Interviewer: The target is small ribosomal subunit protein bS6, with sequence MNNFYEKVVLLLPTLTEEEVQEAVKKISSLIVENGGEILKVDNWGKKKLAYKLNRQTMGYYVLFLFKAPALSIKKMEEFYKVYDPVFKFMVFKLTKHQIAALPPEIKGIPVEPSEIASQG

The starting minibinder is GIKEVAMPYAKATPRTILSVLLLMFGKKIADLYDKLKEVVDKMSFEELSEILSKHGIEMFVDKEGNIIVRVPESEEDNQ

Modelled complex:
């Protein structure tokens, strides 16, 4: 059974654009290889951090919205702990209300006008 | 001091703002996150800002299109 998740990832601010794209590709591939599906990837870019974290004052934010089997989450988190470009991450399971708030096309549900109108 | 985090207004939502706050501030935000996570997707930016303000957390949009969230180092300081 697949749940909906959001992953907030901080990449090293010293990565080149190419290295960022490789990291995004690797994280995305890991999700798919573990039976998941990427719904959206948002590169928020390099931003000032609230505090110095692992000696970084900046971080490159990438947000992933995805579906995946619950059992795959722990496995993927173990990878992130040893994947050098990632220095902080957190995975959030979306609640039923949060899922209902997503656009139907992002959830992989056929888009019908009546389904859109029934949101909230 | 005051600790500040920036997020892009054009991309961030109340839910993702709350997620980033939990990522960055952990235990300081955990109780607030737990209270809000079930309803945050029905909140406007202004509603979230008001609630954060009651907890001493300032949130606003700057001229560059960033959401700026300022958290005092002491969680008891609710200025």
């Amino acid at each position: 059974m697949n749940n909906f998740y959001e992953k907030v990832v901080l990449l090293l601010p010293t990565l080149t654009e190419e290295e960022v794209q490789e990291a995004v590709k690797k994280i995305s591939s890991l999700i798919v290889e573990n039976g998941g599906e990427i719904l959206k990837v948002d590169n928020w870019g390099k931003k000032k951090l609230a505090y110095k974290l692992n000696r970084q004052t900046m971080g490159y934010y990438v947000l992933f919205l995805f579906k995946a089997p619950a059992l795959s989450i722990k496995k993927m988190e173990e990878f992130y702990k040893v994947y050098d470009p990632v220095f902080k991450f957190m995975v959030f399971k979306l609640t039923k209300h949060q899922i209902a708030a997503l656009p139907p096309e992002i959830k992989g549900i056929p888009v019908e006008p009546s389904e859109i109108a029934s949101q909230g | 001091g005051i600790k500040e985090v920036a997020m892009p207004y054009a991309k961030a939502t109340p839910r993702t703002i709350l997620s980033v706050l939990l990522l960055m501030f952990g235990k300081k935000i955990a109780d607030l996150y737990d209270k809000l996570k079930e309803v945050v997707d029905k909140m406007s930016f202004e509603e979230l800002s008001e609630i954060l303000s009651k907890h001493g957390i300032e949130m606003f949009v700057d001229k560059e299109g960033n959401i700026i969230v300022r958290v005092p180092e002491s969680e008891e300081d609710n200025q």

Designer: Every structure and outcome here is predicted; nothing is measured.

Interviewer: Does Leu23→Phe/Met24→Glu reduce the binder's affinity?

Designer: No, predicted affinity rises sharply, making this the incumbent. In the binder's first helix, Phe23 keeps leucine's contacts with target Val8, Leu10, Lys88, Phe89 and Met90, and adds Tyr61. Glu24 gives up target Tyr51 but hydrogen-bonds to Tyr61 and the Ala50 backbone. Fuller packing, polar anchoring or both could be responsible.

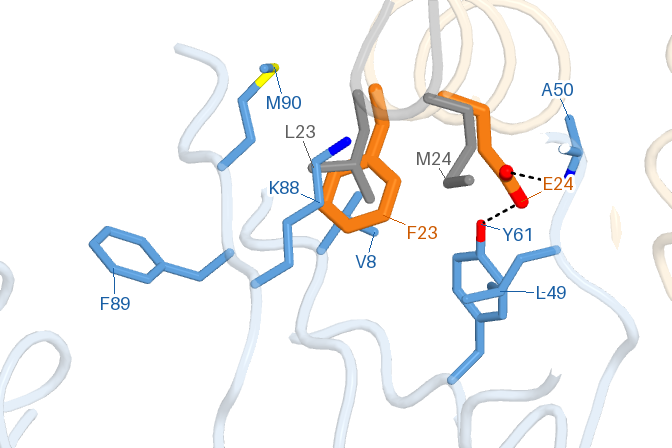
Leu23→Phe/Met24→Glu, with old side chains gray, new ones orange, and target residues including Val8, Ala50 and Tyr61 blue. Throughout, dashed lines are the polar contacts of just the one model drawn; the description keeps to bonds found in a majority of the models.

Interviewer: Could Ser19→Asn/Lys42→Ser weaken the interaction?

Designer: Unlikely; it should stay similar, so the incumbent stands. Like serine, Asn19 in the first helix hydrogen-bonds to target Glu6 and rests against Phe92. Binder loop position 42 has no lasting contact either way.

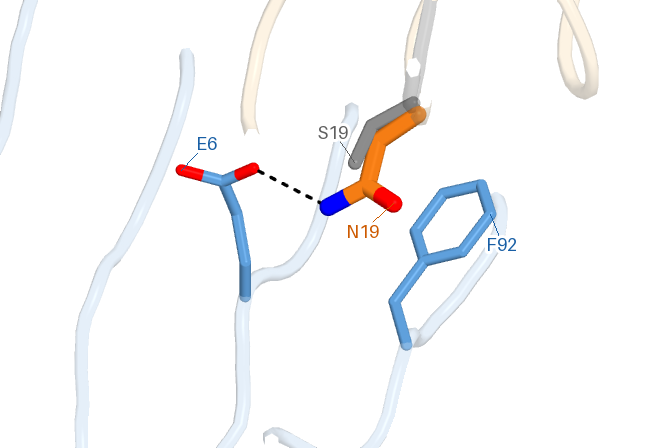
Ser19→Asn beside target Glu6 and Phe92.

Interviewer: Would Ala10→Ser/Lys37→Val compromise the binder's hold?

Designer: The predicted hold stays about the same, and neither is kept. Loop position 10 remains unengaged. In the second helix, Val37 loses lysine's backbone hydrogen bond to target Gln98, only grazing that residue and Thr95.

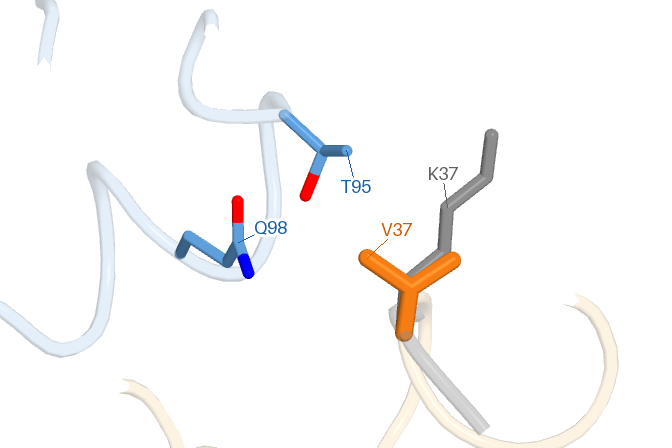
Lys37→Val beside target Thr95 and Gln98.

Interviewer: How would you classify Lys37→Val alone?

Designer: As neutral in the prediction, and not retained. Here the backbone bond to target Gln98 survives, though binder Glu38 loses its hydrogen bond to target His97. The lysine side chain looks dispensable.

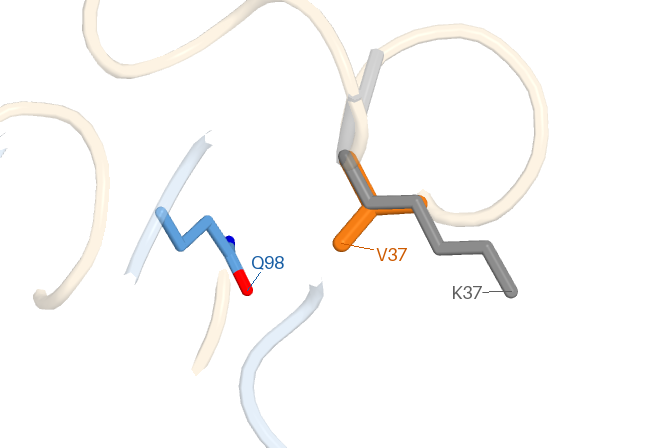
Lys37→Val beside target Gln98.

Interviewer: Does Glu38→Asn weaken or strengthen the association?

Designer: Neither, as modelled, so glutamate stays. This loop residue's hydrogen bond moves from target His97 to Thr95, while binder Asp41 leaves target Gln98, apparently an even trade.

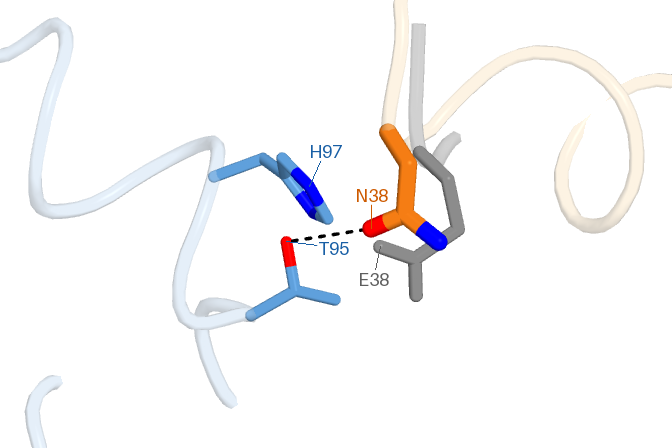
Glu38→Asn beside target Thr95 and His97.

Interviewer: Is Ile2→Tyr/Ser19→Asn expected to enhance or reduce affinity?

Designer: It is expected to enhance it, and becomes the incumbent. Position 2, in the first strand, has no stable target contact before or after, and Asn19 keeps serine's partners. Elsewhere, binder Asp77 now meets target Tyr51. Asn19 brings no gain in its earlier pairing, but neither substitution is isolated, and their own contacts leave the improvement unexplained.

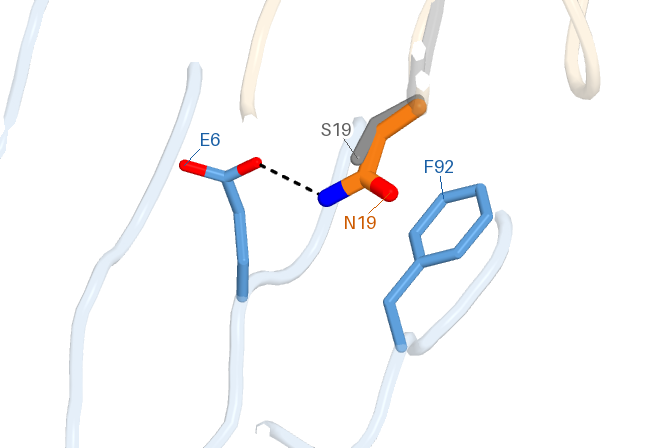
Ser19→Asn with target Glu6 and Phe92.

Interviewer: Does Met7→Leu/Glu24→Ala reduce affinity?

Designer: Yes, predicted affinity falls steeply, and both are discarded. Leu7, in the first strand, still lies against target Trp44, but Ala24 loses glutamate's hydrogen bonds to target Ala50 and Tyr61. Binder Lys11 and Ala12 also leave target Trp44, and binder Val20 leaves target Tyr61. The missing polar anchor is a plausible cause, though Leu7 may contribute.

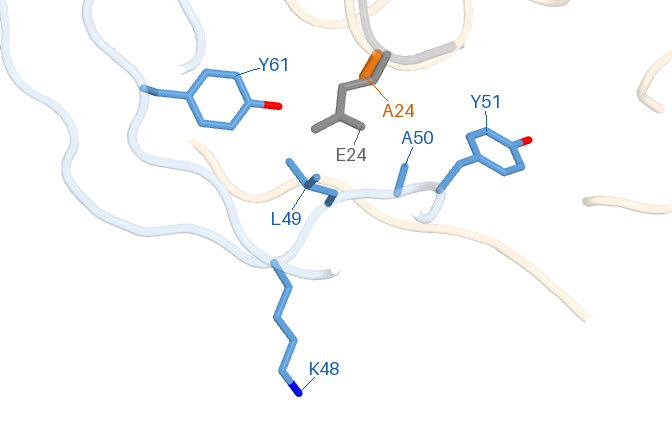
Glu24→Ala beside target Leu49, Ala50, Tyr51 and Tyr61.

Interviewer: Could Asp41→Ser weaken the interaction?

Designer: Unlikely; it is predicted to strengthen it, giving a new incumbent. This loop residue keeps its contact with target Gln98 and loses Ala101. That does not explain the gain; perhaps a small, uncharged side chain costs less to shield from water here.

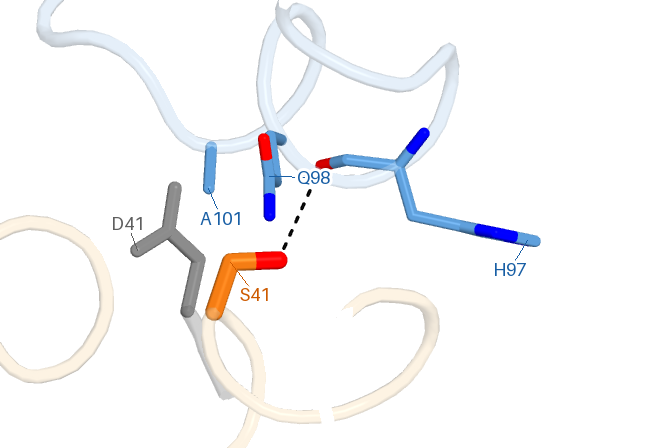
Asp41→Ser beside target His97, Gln98 and Ala101.

Interviewer: Would Glu24→Val compromise the hold?

Designer: Yes, the computed hold weakens, so Glu24 remains. Valine only brushes the target, and its side chain cannot hydrogen-bond to target Tyr61 or the Ala50 backbone. Binder Val20 again loses target Tyr61. This lone substitution suggests that glutamate's reach and hydrogen-bond acceptors matter.

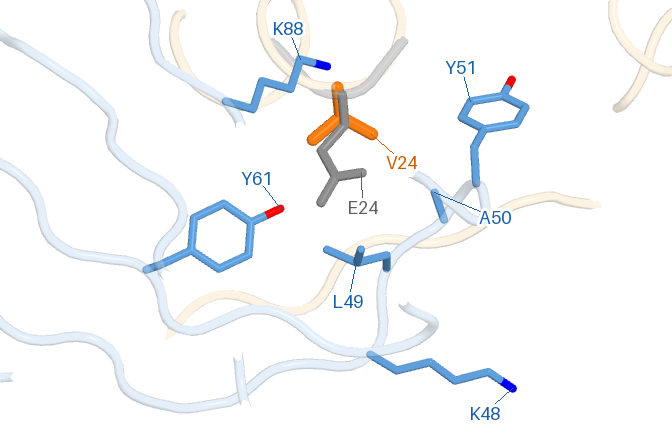
Glu24→Val beside target Ala50, Tyr51, Tyr61 and Lys88.

Interviewer: How would you classify Phe23→Tyr/Val40→Asn?

Designer: As strongly affinity-reducing in the prediction; the incumbent stands. No reliable bound arrangement emerges, so the new contacts are unknown. Phe23 occupies a largely nonpolar patch, whereas loop residue Val40 hardly reaches target Gln98. Burying tyrosine's hydroxyl could be costly, but Asn40 cannot be cleared of blame.

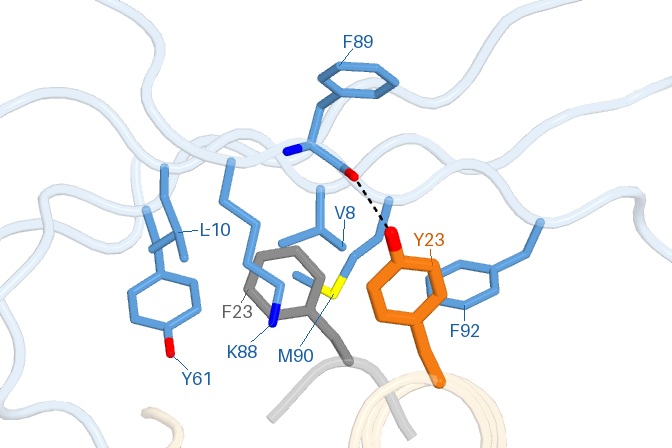
Phe23→Tyr with target Val8, Leu10, Tyr61 and Met90.

Interviewer: Does Ala6→Arg/Asp77→His weaken or strengthen the association?

Designer: Neither is predicted, and the pair is dropped. Strand position 6 skims target Lys47 either way. His77 loses aspartate's hydrogen bond and packing with target Tyr51, suggesting that this contact near the binder's end is optional.

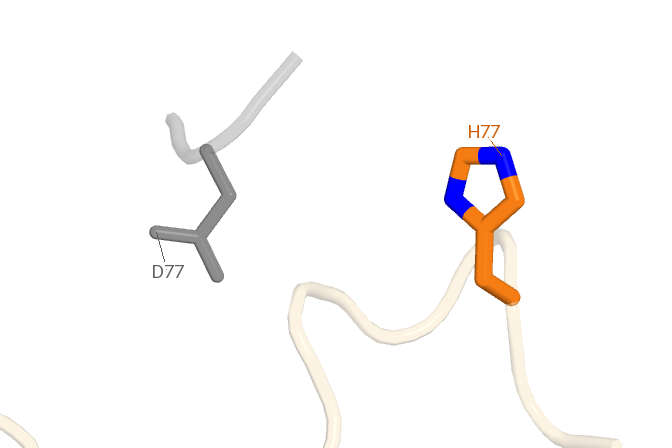
Asp77→His, with the old binder overlaid on the new pose.

Interviewer: Is Lys42→Arg expected to enhance or reduce affinity?

Designer: It is expected to do neither, so lysine stays. In this incumbent, Lys42 leans on target His97. Arginine preserves the charge but loses that contact, at no apparent cost.

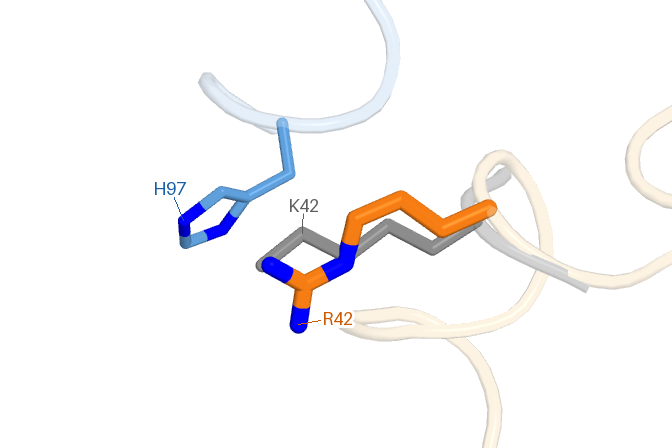
Lys42→Arg with target His97.

Interviewer: Does Lys37→Arg/Glu38→Asp reduce affinity?

Designer: No, modelled affinity is about level, and the incumbent remains. Arg37 keeps the backbone bond to target Gln98 and adds a hydrogen bond to the Lys93 backbone. The shorter Asp38 largely withdraws from target Thr95. An extra hydrogen bond need not improve a design.

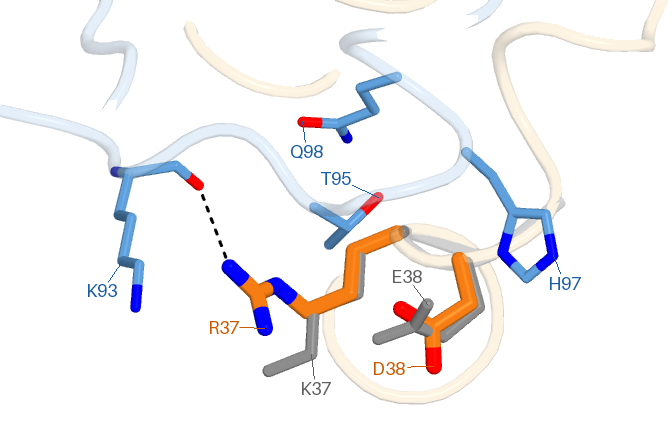
Lys37→Arg/Glu38→Asp beside target Lys93, Thr95, His97 and Gln98.

Interviewer: Could Thr16→Ile weaken the interaction?

Designer: Unlikely; it should stay similar, and is not adopted. In the first helix, threonine touches target Glu6, Trp44 and Leu63. Isoleucine retains only Trp44, while binder Leu22 gains target Met90, possibly compensating.

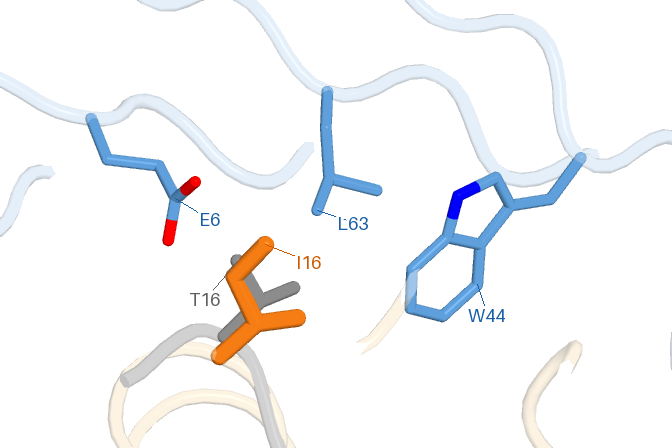
Thr16→Ile beside target Glu6, Trp44 and Leu63.

Interviewer: Would Arg15→His/Phe23→Ile compromise the hold?

Designer: Yes, severely in the prediction, so neither is kept. In the first helix, the shorter, mostly neutral His15 hydrogen-bonds to target Gln98 but loses arginine's salt bridge to Glu6. Ile23 gains target Phe92 but loses Leu10, Tyr61, Phe89 and the backbone bond to Lys88. Lost charge pairing and thinner packing could both matter.

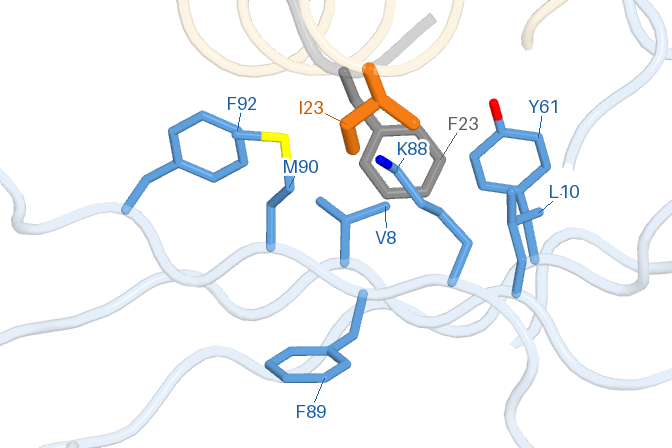
Phe23→Ile with target Val8, Leu10, Tyr61, Lys88 and Phe92.

Interviewer: How would you classify Asn19→Arg/Val40→His?

Designer: As greatly reducing predicted affinity; it is set aside. Arg19 replaces the hydrogen bond to target Glu6 with a salt bridge and also bonds to Gln98, while His40 meets target His97. However, binder Arg15, Thr16 and Lys37 lose contacts with target Leu94, Glu6 and Gln98, respectively. The bulkier residues may displace their neighbors, though their effects cannot be separated.

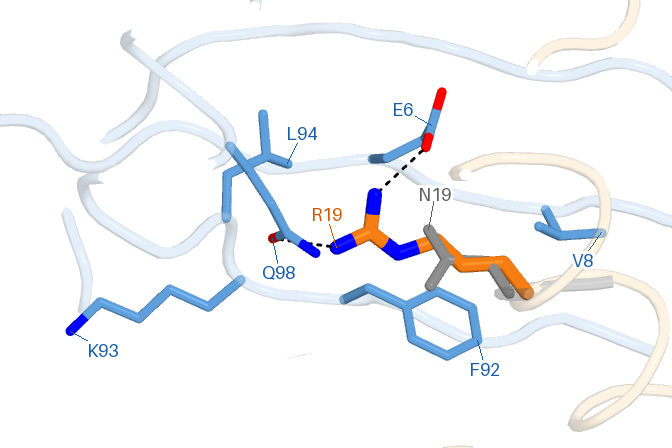
Asn19→Arg beside target Glu6, Phe92, Leu94 and Gln98.

Interviewer: Does Arg15→Leu/Phe23→Glu weaken or strengthen the association?

Designer: It is predicted to weaken it drastically, leaving the incumbent in place. The binder cannot be placed with confidence, so only chemistry offers a reason: leucine cannot form a salt bridge with target Glu6, and glutamate would bring charge into the nonpolar patch.

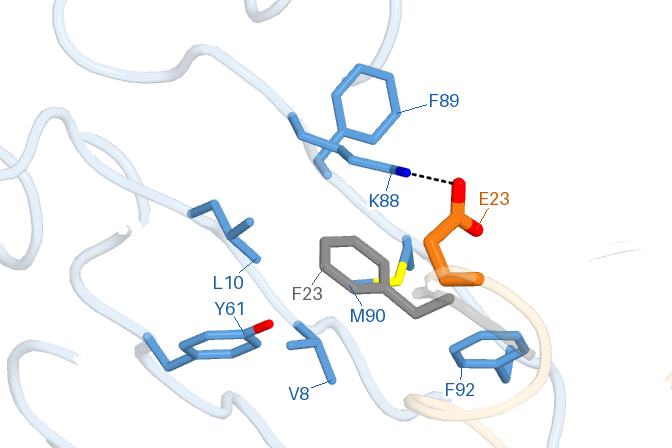
Phe23→Glu with target Val8, Leu10, Tyr61 and Met90.

Interviewer: Is Ala6→Gln expected to enhance or reduce affinity?

Designer: Neither is expected, and alanine stays. Glutamine grazes target Lys48 as well as Lys47 but, like arginine here, finds no substantial contact despite its length.

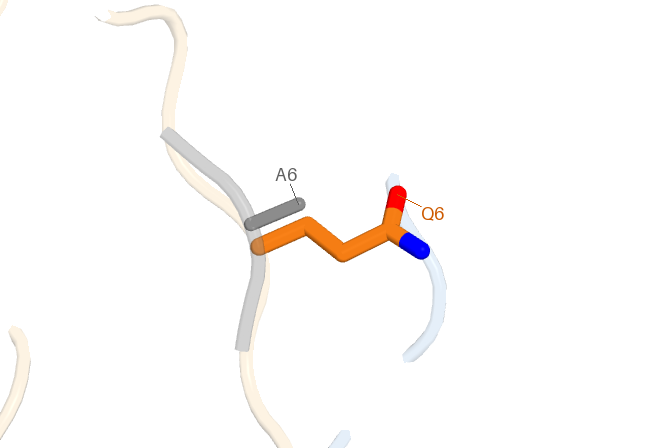
Ala6→Gln on the binder.

Interviewer: Does Glu38→Asp alone reduce affinity?

Designer: No, computed affinity is essentially unchanged, so it is not carried forward. Asp38 only skims target Thr95 and His97. Binder Lys37 picks up target Thr95, while binder Thr16 loses target Glu6. Position 38 again appears tolerant.

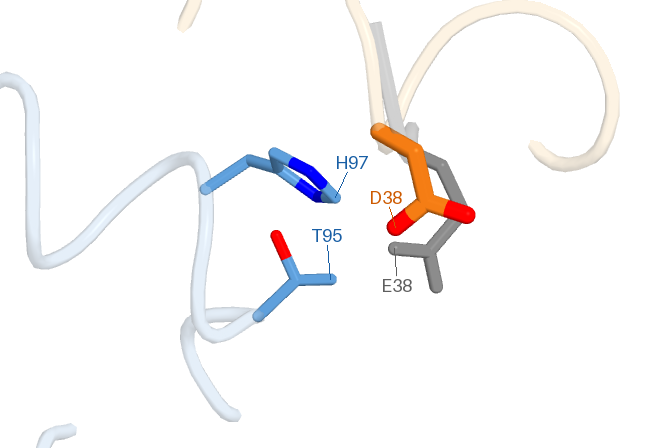
Glu38→Asp beside target Thr95 and His97.

Interviewer: Which design is best overall?

Designer: The one carrying Ile2→Tyr/Ser19→Asn/Leu23→Phe/Met24→Glu/Asp41→Ser. It is predicted to bind far better than the start, with a confidently modelled interface. Its sequence is GYKEVAMPYAKATPRTILNVLLFEFGKKIADLYDKLKEVVSKMSFEELSEILSKHGIEMFVDKEGNIIVRVPESEEDNQ

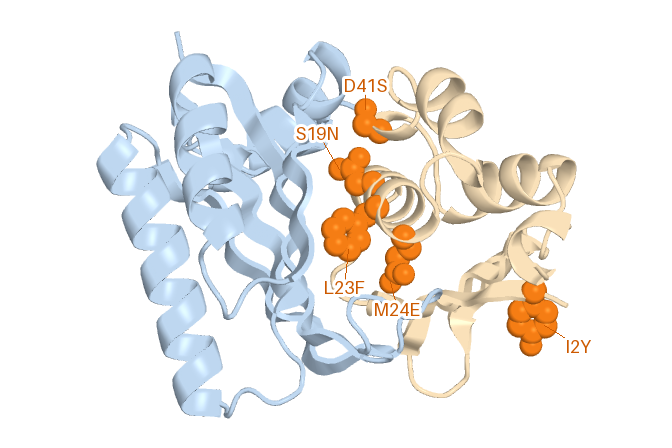
The final complex, with the target pale blue, the binder pale orange and substituted side chains as orange spheres.

Interviewer: What does this target want from a binder?

Designer: The predictions favor an interface carried by the binder's first helix. That means phenylalanine at 23 against target Val8, Leu10, Tyr61 and Met90, and glutamate at 24 bonding to target Tyr61 and the Ala50 backbone. Binder Arg15 and a compact polar residue at 19 engage target Glu6, while binder Met7, Thr16 and Val20 help cover target Trp44. Serine is preferred over aspartate at binder position 41, whereas positions 6, 37, 38 and 42 tolerate the changes tried.

The predictions argue against short nonpolar residues at binder position 24. Less certainly, because these substitutions come in pairs, they also disfavor a hydroxyl, charge or smaller branched side chain at 23, losing Arg15, and adding bulk at 19 and 40 together.